Redesigning a nanobody against a bacterial papain-family cysteine protease

The starting design is a nanobody that sets all three of its binding loops against strands and neighbouring loops of a bacterial papain-family cysteine protease. Every structure and binding outcome here is a prediction, with no measurement behind it.

Target sequence: MAQHLNQMKGCLASGYPFIIGFAVYESFESKKVAETGHAPMPAHAEKMLGGHCVLVVGYDDAHQRFILRNSWGVAWGMEGYFTLPYGYLMDPNLSSDFWTIRLVAA

Starting nanobody: QVQLVESGGGLVQPGGRLRLSCAASGFTERIFIMQWYRQSPGTERELVAAIITSTGGTDYGDSVKGRFTISRDNAKTTVYLEMNSLKPEDTATYYCSARDIYKRYWGRGTQVTVSS

Here is the predicted structure of the unmutated complex.
């Protein structure tokens, strides 16, 4: 439910990653994003390419970005990780299907 | 200024154990992952183990799975690598690494030599 920034950050700060589905636009599949891992908000003219489920693992307030784990291999992005602007996860047209994974600590 | 200081390396016989430590200080950015890498002369630096700072999730290189364990202390300032069942091929300089979303930081490394 509520795509509240503070709730999402609170969940992560407590050590709980969560899954999202997000709308993949053309810029996400760009060479720049594949090399850097830093995806922009989609521009007006971009076409939606599909949905994708990923794990949210952290956040960076200094740059206003969430940190996520992708399933496209360690050569993609930041060794398999990438970032999305906070606005991507706060917009119900761009992201949905939030649920948490509770990891059993050893 | 970010500093990563490894310790605990040394000479050990095959089948032996070592525990490496990495003391982290001076971080001004949010570190999301801490890692151990290793490198032998003439080879590329390879990932040994990783731990996600927010969740504690871990990952390991195939050659060390089941033998090595990465962990962090309660204060979350020190990262450890417990190394069991050591083999001659584990001989390398071991580097601690930390990464925020734009920068990677490296320690100076500590030598581990597995030899009879």
């Amino acid at each position: 439910m509520a795509q509240h920034l503070n709730q999402m950050k609170g969940c992560l700060a407590s050590g709980y990653p969560f899954i999202i589905g997000f709308a993949v636009y053309e810029s996400f599949e760009s060479k720049k994003v594949a090399e850097t891992g830093h995806a922009p908000m989609p521009a007006h003219a971009e076409k939606m390419l599909g949905g994708h489920c990923v794990l949210v693992v952290g956040y960076d307030d200094a740059h206003q970005r969430f940190i996520l784990r992708n399933s496209w291999g360690v050569a993609w992005g930041m060794e398999g990780y990438f970032t999305l602007p906070y606005g991507y996860l706060m917009d119900p047209n761009l992201s949905s299907d939030f649920w948490t994974i509770r990891l059993v600590a050893a | 200024q970010v500093q990563l200081v490894e310790s605990g390396g040394g000479l050990v016989q095959p089948g032996g154990r070592l525990r490496l430590s990495c003391a982290a200080s001076g971080f001004t950015e949010r570190i999301f992952i801490m890692q151990w890498y290793r490198q032998s002369p003439g080879t590329e630096r390879e990932l040994v183990a990783a731990i996600i700072t927010s969740t504690g999730g871990t990952d390991y290189g195939d050659s060390v799975k089941g033998r090595f364990t990465i962990s962090r202390d309660n204060a979350k300032t020190t990262v450890y690598l417990e190394m069991n069942s050591l083999k001659p091929e584990d001989t390398a300089t071991y580097y601690c690494s930390a990464r925020d979303i734009y920068k990677r930081y490296w320690g100076r490394g500590t030598q581990v030599t597995v030899s009879s």

Numbering is sequential along each chain, not by antibody convention. The binder's Phe32, Ile33 and Ile52 gather around target Tyr81. In CDR2, Ser54 hydrogen-bonds to the backbone of target Val57. In CDR3, the Ile101 backbone bonds to target His38, and Arg104 forms a salt bridge with target Glu79. Each variant edits the best nanobody so far, called the parent.

Variant 1 has leucine in place of Ile33 and lysine in place of Arg104. Predicted binding is improved. Leu33 still rests on target Tyr81, while Lys104 keeps the salt bridge and also packs against target Glu79. Either edit may refine the fit, and both are carried forward.

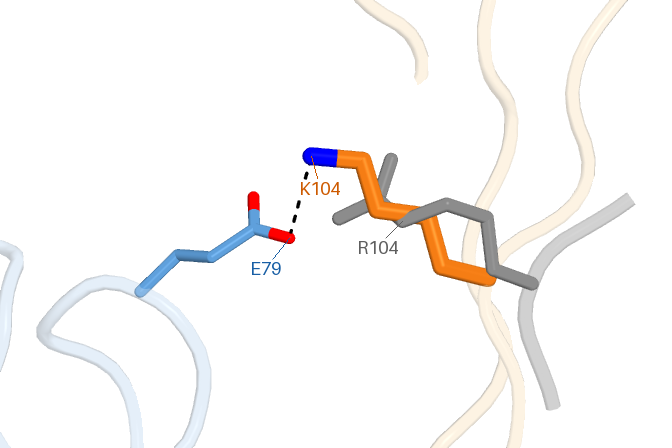
Lysine (orange) in place of Arg104 (gray), beside target Glu79 (blue). The close-ups each come from a single predicted structure, whose polar contacts are dashed; only those that persist from model to model count as bonds in the text.

With threonine in place of Arg30, phenylalanine in place of Leu33 and leucine in place of Ile101, variant 2 sends computed binding sharply down. The parent's residues touch target Tyr59, Tyr81 and His38 respectively, but the variant has no reliable placement to show what changes. The parent stays.

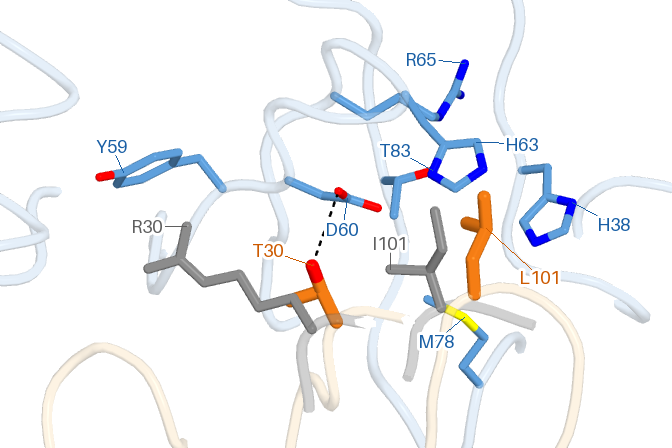
Leucine in place of Ile101 and threonine in place of Arg30, with target His38, Tyr59 and His63.

Variant 3 combines threonine in place of Arg30, leucine in place of both Phe32 and Ile101, and asparagine in place of Ser54. It underperforms in silico and is dropped. Thr30 loses the bond to the target Tyr59 backbone, which Asn54 takes up. Leu32 misses target Met78 and Tyr81, and Leu101 leaves target Ile67 and Thr83. New polar contacts apparently fail to offset the losses.

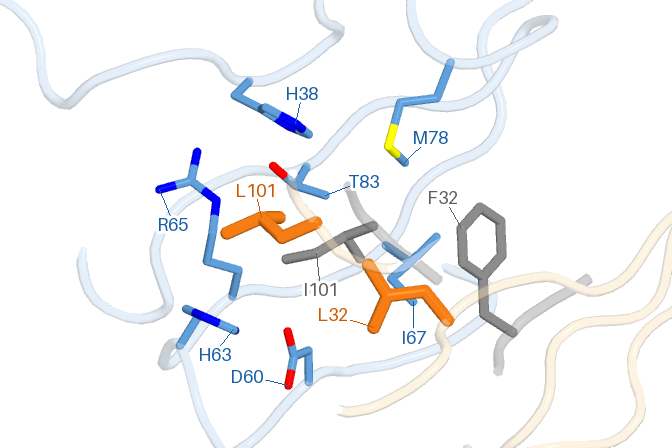
Leucines in place of Ile101 and Phe32, with target His38, Ile67 and Met78.

Variant 4 carries tyrosine in place of Leu33, serine in place of Thr55 and leucine in place of Ile101. The modelled interaction gets much weaker. A larger ring beside target Tyr81 may fit poorly in this setting, though no dependable structure confirms it. The edits are discarded.

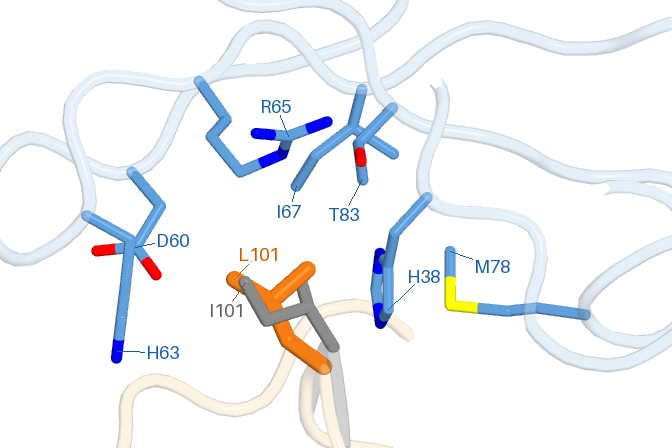
Leucine in place of Ile101, with target His38, His63 and Thr83.

Variant 5 puts arginine in place of both Glu29 and Tyr102, and phenylalanine in place of Thr55. Predicted binding is greatly reduced, so the parent stands. Arg29 removes a like-charge pairing with target Asp60, Phe55 extends its packing to target Leu103, and Arg102 trades contact with target His38 for a hydrogen bond to His63. These contacts do not explain so large a fall.

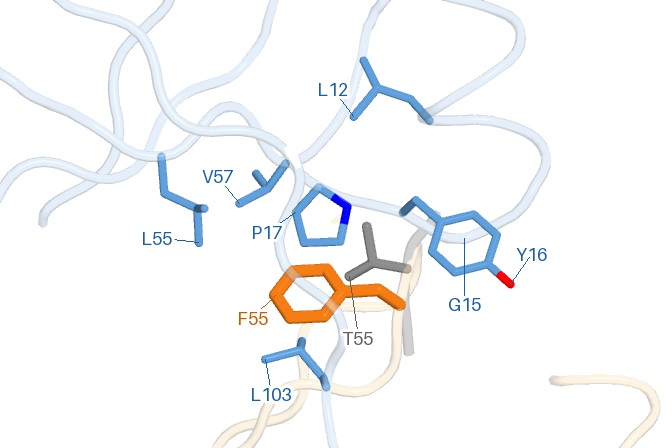
Phenylalanine in place of Thr55, with target Gly15, Pro17, Val57 and Leu103.

Variant 6 has threonine in place of Arg30, leucine in place of both Phe32 and Ile101, and serine in place of Thr55. Predicted binding is essentially unchanged, and the parent is kept. Ser55 now bonds to the target backbone at Val57, and Ser54 shifts to target Tyr59. Variant 3 differs only at binder positions 54 and 55, suggesting that two small serines suit this strand better than asparagine and threonine.

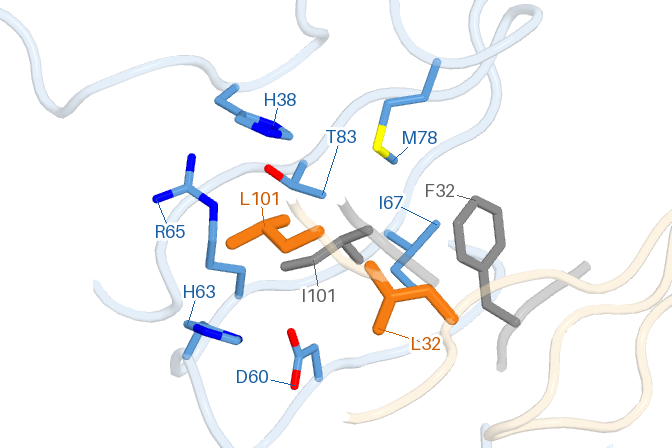
Leucines in place of Ile101 and Phe32, with target Asp60, Arg65 and Ile67.

Variant 7 brings histidine in place of Glu29, leucine in place of Phe32, arginine in place of Leu33 and arginine in place of Lys104. It badly underperforms in silico and is set aside. No clear binding mode emerges, but a charge at position 33 may be costly in the greasy patch around target Tyr81.

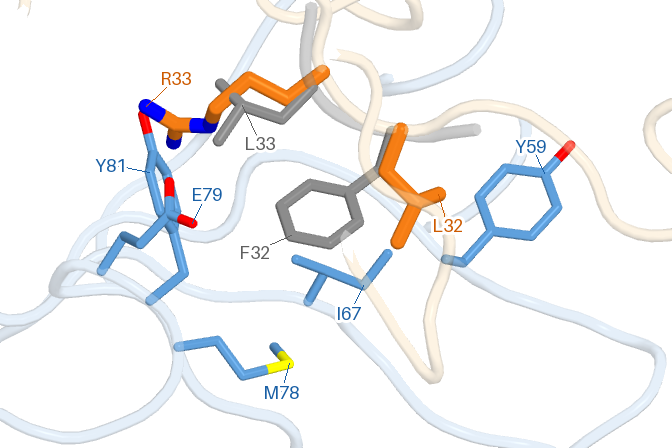
Leucine in place of Phe32 and arginine in place of Leu33, overlaid on the parent's pose near target Met78 and Tyr81.

In variant 8, isoleucine in place of Leu33 and alanine in place of Ile52 are predicted to weaken binding greatly. The pose is uncertain, and neither edit is kept. The starting design accommodates Ile33, so suspicion falls on alanine, probably too short to cover target Val57 and Tyr81 as Ile52 does.

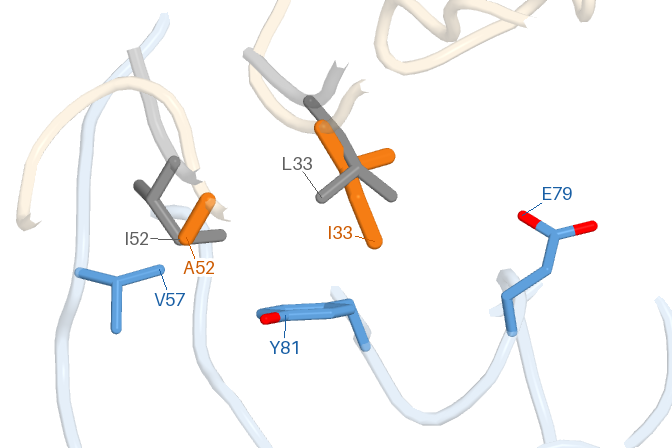
Alanine in place of Ile52 and isoleucine in place of Leu33, with target Val57 and Tyr81.

Variant 9 has valine in place of Leu33 and phenylalanine in place of Ile52. Computed binding goes far down, again without a trustworthy pose, and the parent remains. Shrinking one neighbour of target Tyr81 while enlarging the other may spoil their fit, even though both stay hydrophobic.

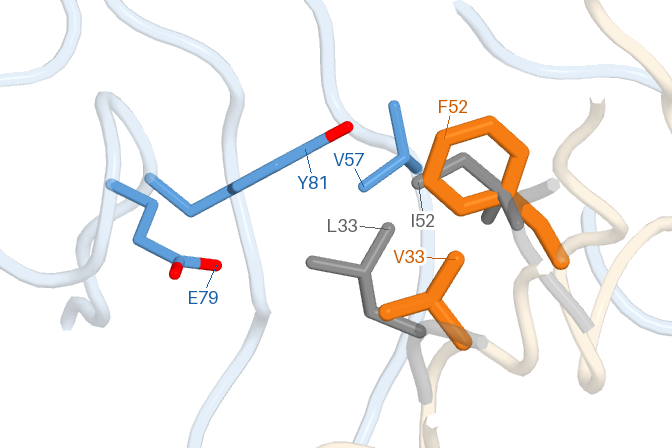
Phenylalanine in place of Ile52 and valine in place of Leu33, with target Val57 and Tyr81.

With tyrosine in place of Arg30 and glycine in place of Phe32, variant 10 has a far weaker modelled interaction and is dropped. It cannot be placed with confidence, but glycine has no side chain to replace the ring lying against target Ile67, Met78 and Tyr81, and it may also loosen the loop.

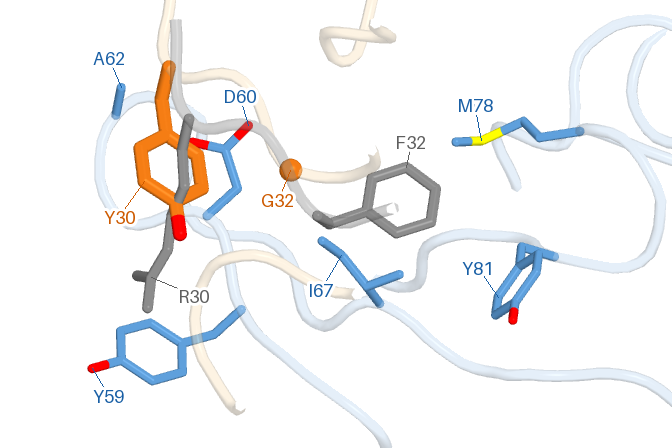
Tyrosine in place of Arg30 and glycine in place of Phe32, with target Tyr59, Ile67 and Tyr81.

Variant 11, with glutamine in place of Arg30 and asparagine in place of Asp59, outperforms the parent in silico and replaces it. Gln30 keeps the bond to the target Tyr59 backbone and leans on target Asp60. Asn59 gives up a salt bridge with target Arg69, so the contacts offer no clear reason for the gain.

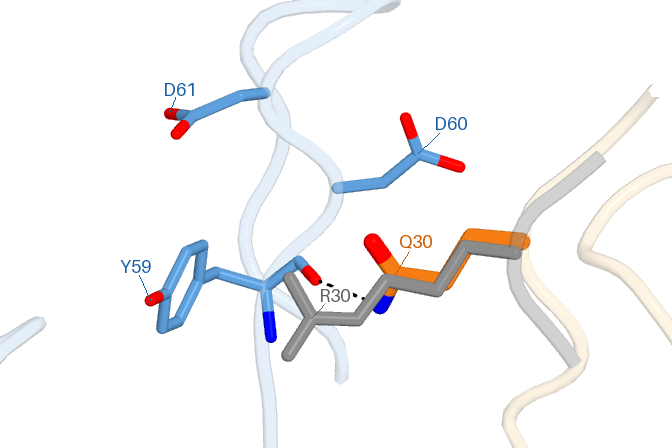
Glutamine in place of Arg30, with target Tyr59 and Asp60.

Variant 12 puts glycine in place of Leu33 and isoleucine in place of Ser54. Predicted binding is severely reduced, and the edits are discarded. No settled pose is available, but glycine presumably uncovers target Tyr81, while isoleucine brings bulk and no hydroxyl to the target backbone at Val57.

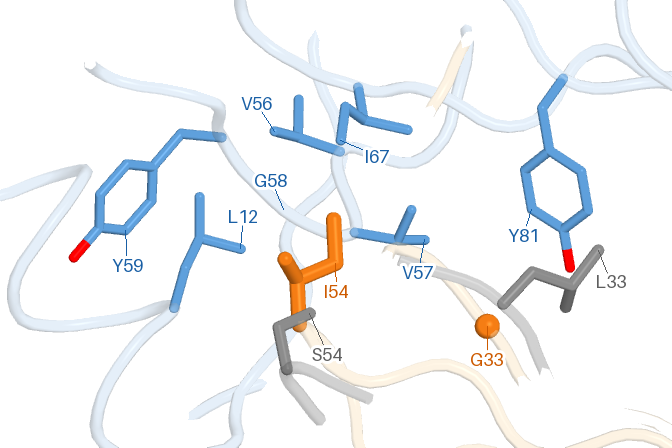
Isoleucine in place of Ser54 and glycine in place of Leu33, overlaid on the parent's pose near target Val57 and Tyr81.

Variant 13 has serine in place of Thr55, isoleucine in place of Gly57 and leucine in place of Ile101. The modelled interaction gets stronger. Where glycine makes no lasting contact, Ile57 covers target Gly15, Pro17 and Val57. The two serines bond to the target strand as in variant 6, and Leu101 reaches target Met78, although Gln30 loses its contacts. The added hydrophobic cover plausibly helps, and all three edits pass to the new parent.

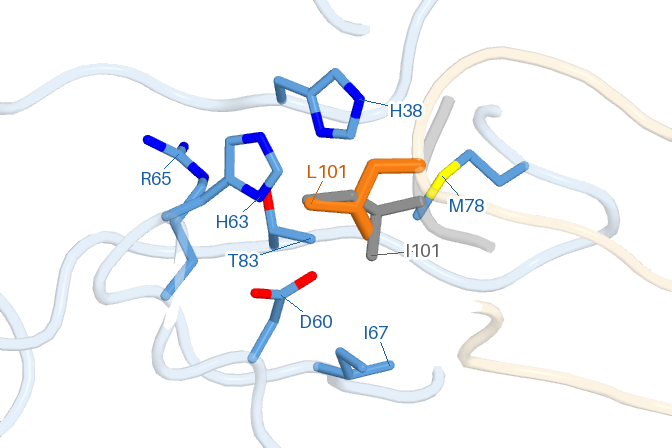
Leucine in place of Ile101, with target His38, Asp60, His63 and Met78.

Variant 14 combines lysine in place of Gln35, valine in place of both Ser54 and Ile57, and histidine in place of Leu101. Computed binding goes down. Lys35 gains a salt bridge with target Glu79 and His101 a hydrogen bond to target Asp60. However, Val54 loses the bond to target Tyr59, and binder position 57 touches only target Pro17. Such losses seem to outweigh the gains, and the parent stays.

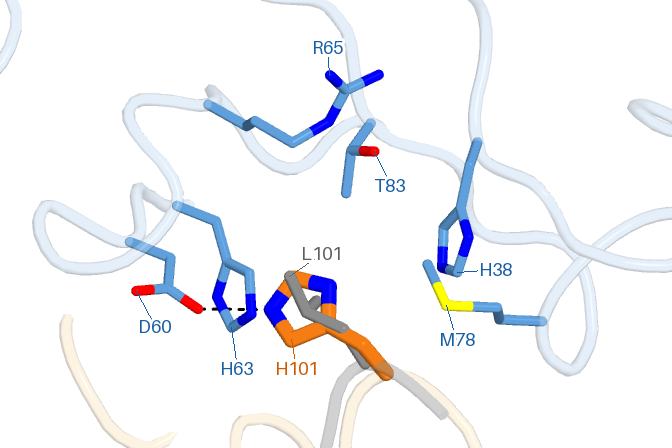
Histidine in place of Leu101, with target His38, Asp60 and His63.

Variant 15 carries leucine in place of Phe32, phenylalanine in place of Leu33, aspartate in place of Asn59 and isoleucine in place of Leu101. Together they are predicted to strengthen binding, and all are kept. Phe33 spans target Met78 and Tyr81, Leu32 lies against target Asp60, Ile67 and Met78, and Ile101 retains the bond to target His38. Asp59 and Arg99 form salt bridges with target Arg69 and Glu79 respectively. Phe33 also appears in variant 2, beside Phe32, so the ring may need a smaller neighbour.

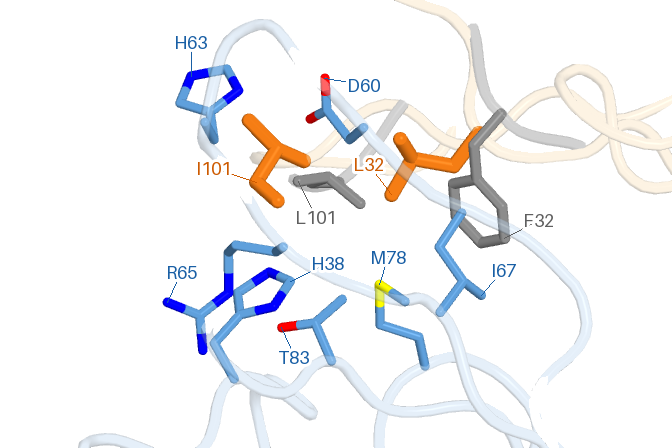
Isoleucine in place of Leu101 and leucine in place of Phe32, with target His38, Ile67 and Met78.

With tyrosine in place of Phe33 and glutamine in place of Ser54, variant 16 underperforms in silico and is not kept. Tyr33 adds hydrogen bonds to target Glu79 and the Met78 backbone, and Gln54 keeps the bond to target Tyr59. Ser55 loses touch with target Leu12, but the contacts do not clearly account for the decline.

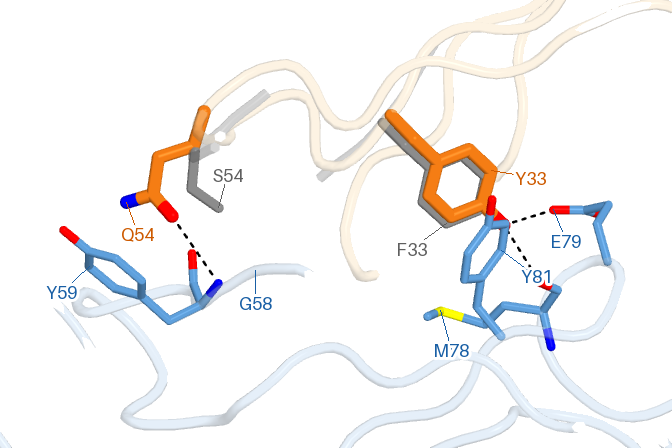
Tyrosine in place of Phe33 and glutamine in place of Ser54, with target Tyr59, Met78, Glu79 and Tyr81.

Variant 15 is the best design overall, with predicted binding far stronger than at the start. It differs from the starting nanobody by Gln30, Leu32, Phe33, Ser55, Ile57 and Lys104.

Final nanobody: QVQLVESGGGLVQPGGRLRLSCAASGFTEQILFMQWYRQSPGTERELVAAIITSSGITDYGDSVKGRFTISRDNAKTTVYLEMNSLKPEDTATYYCSARDIYKKYWGRGTQVTVSS

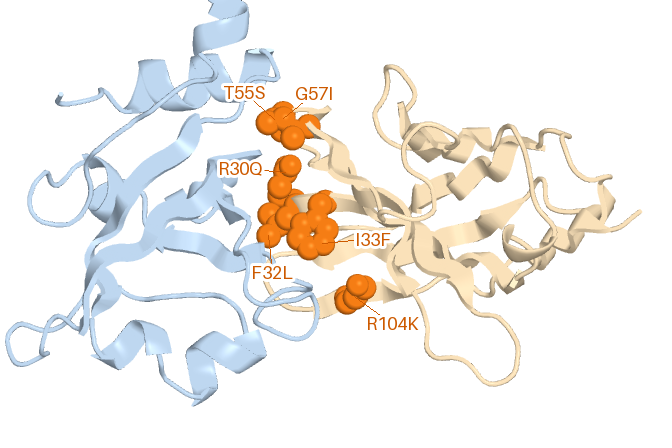
The final complex, with the target pale blue, the binder pale orange and side chains that differ from the start as orange spheres.

Against this target, the predictions favor a hydrophobic centre, with binder Leu32, Phe33 and Ile52 covering target Ile67, Met78, Tyr81 and Val57, and binder Ile57 extending to target Gly15 and Pro17. They favor small hydrogen-bonding serines at binder positions 54 and 55, and an aliphatic residue at 101 whose backbone meets target His38. Complementary charges complete the interface, with binder Asp59 facing target Arg69, and binder Arg99 and Lys104 facing target Glu79.

Because the edits come in groups, these preferences are inferences. With that caution, the predictions argue against glycine at binder positions 32 or 33, rings at both together, arginine at 33, a much smaller or larger residue at 52, and anything bulkier than serine at 54.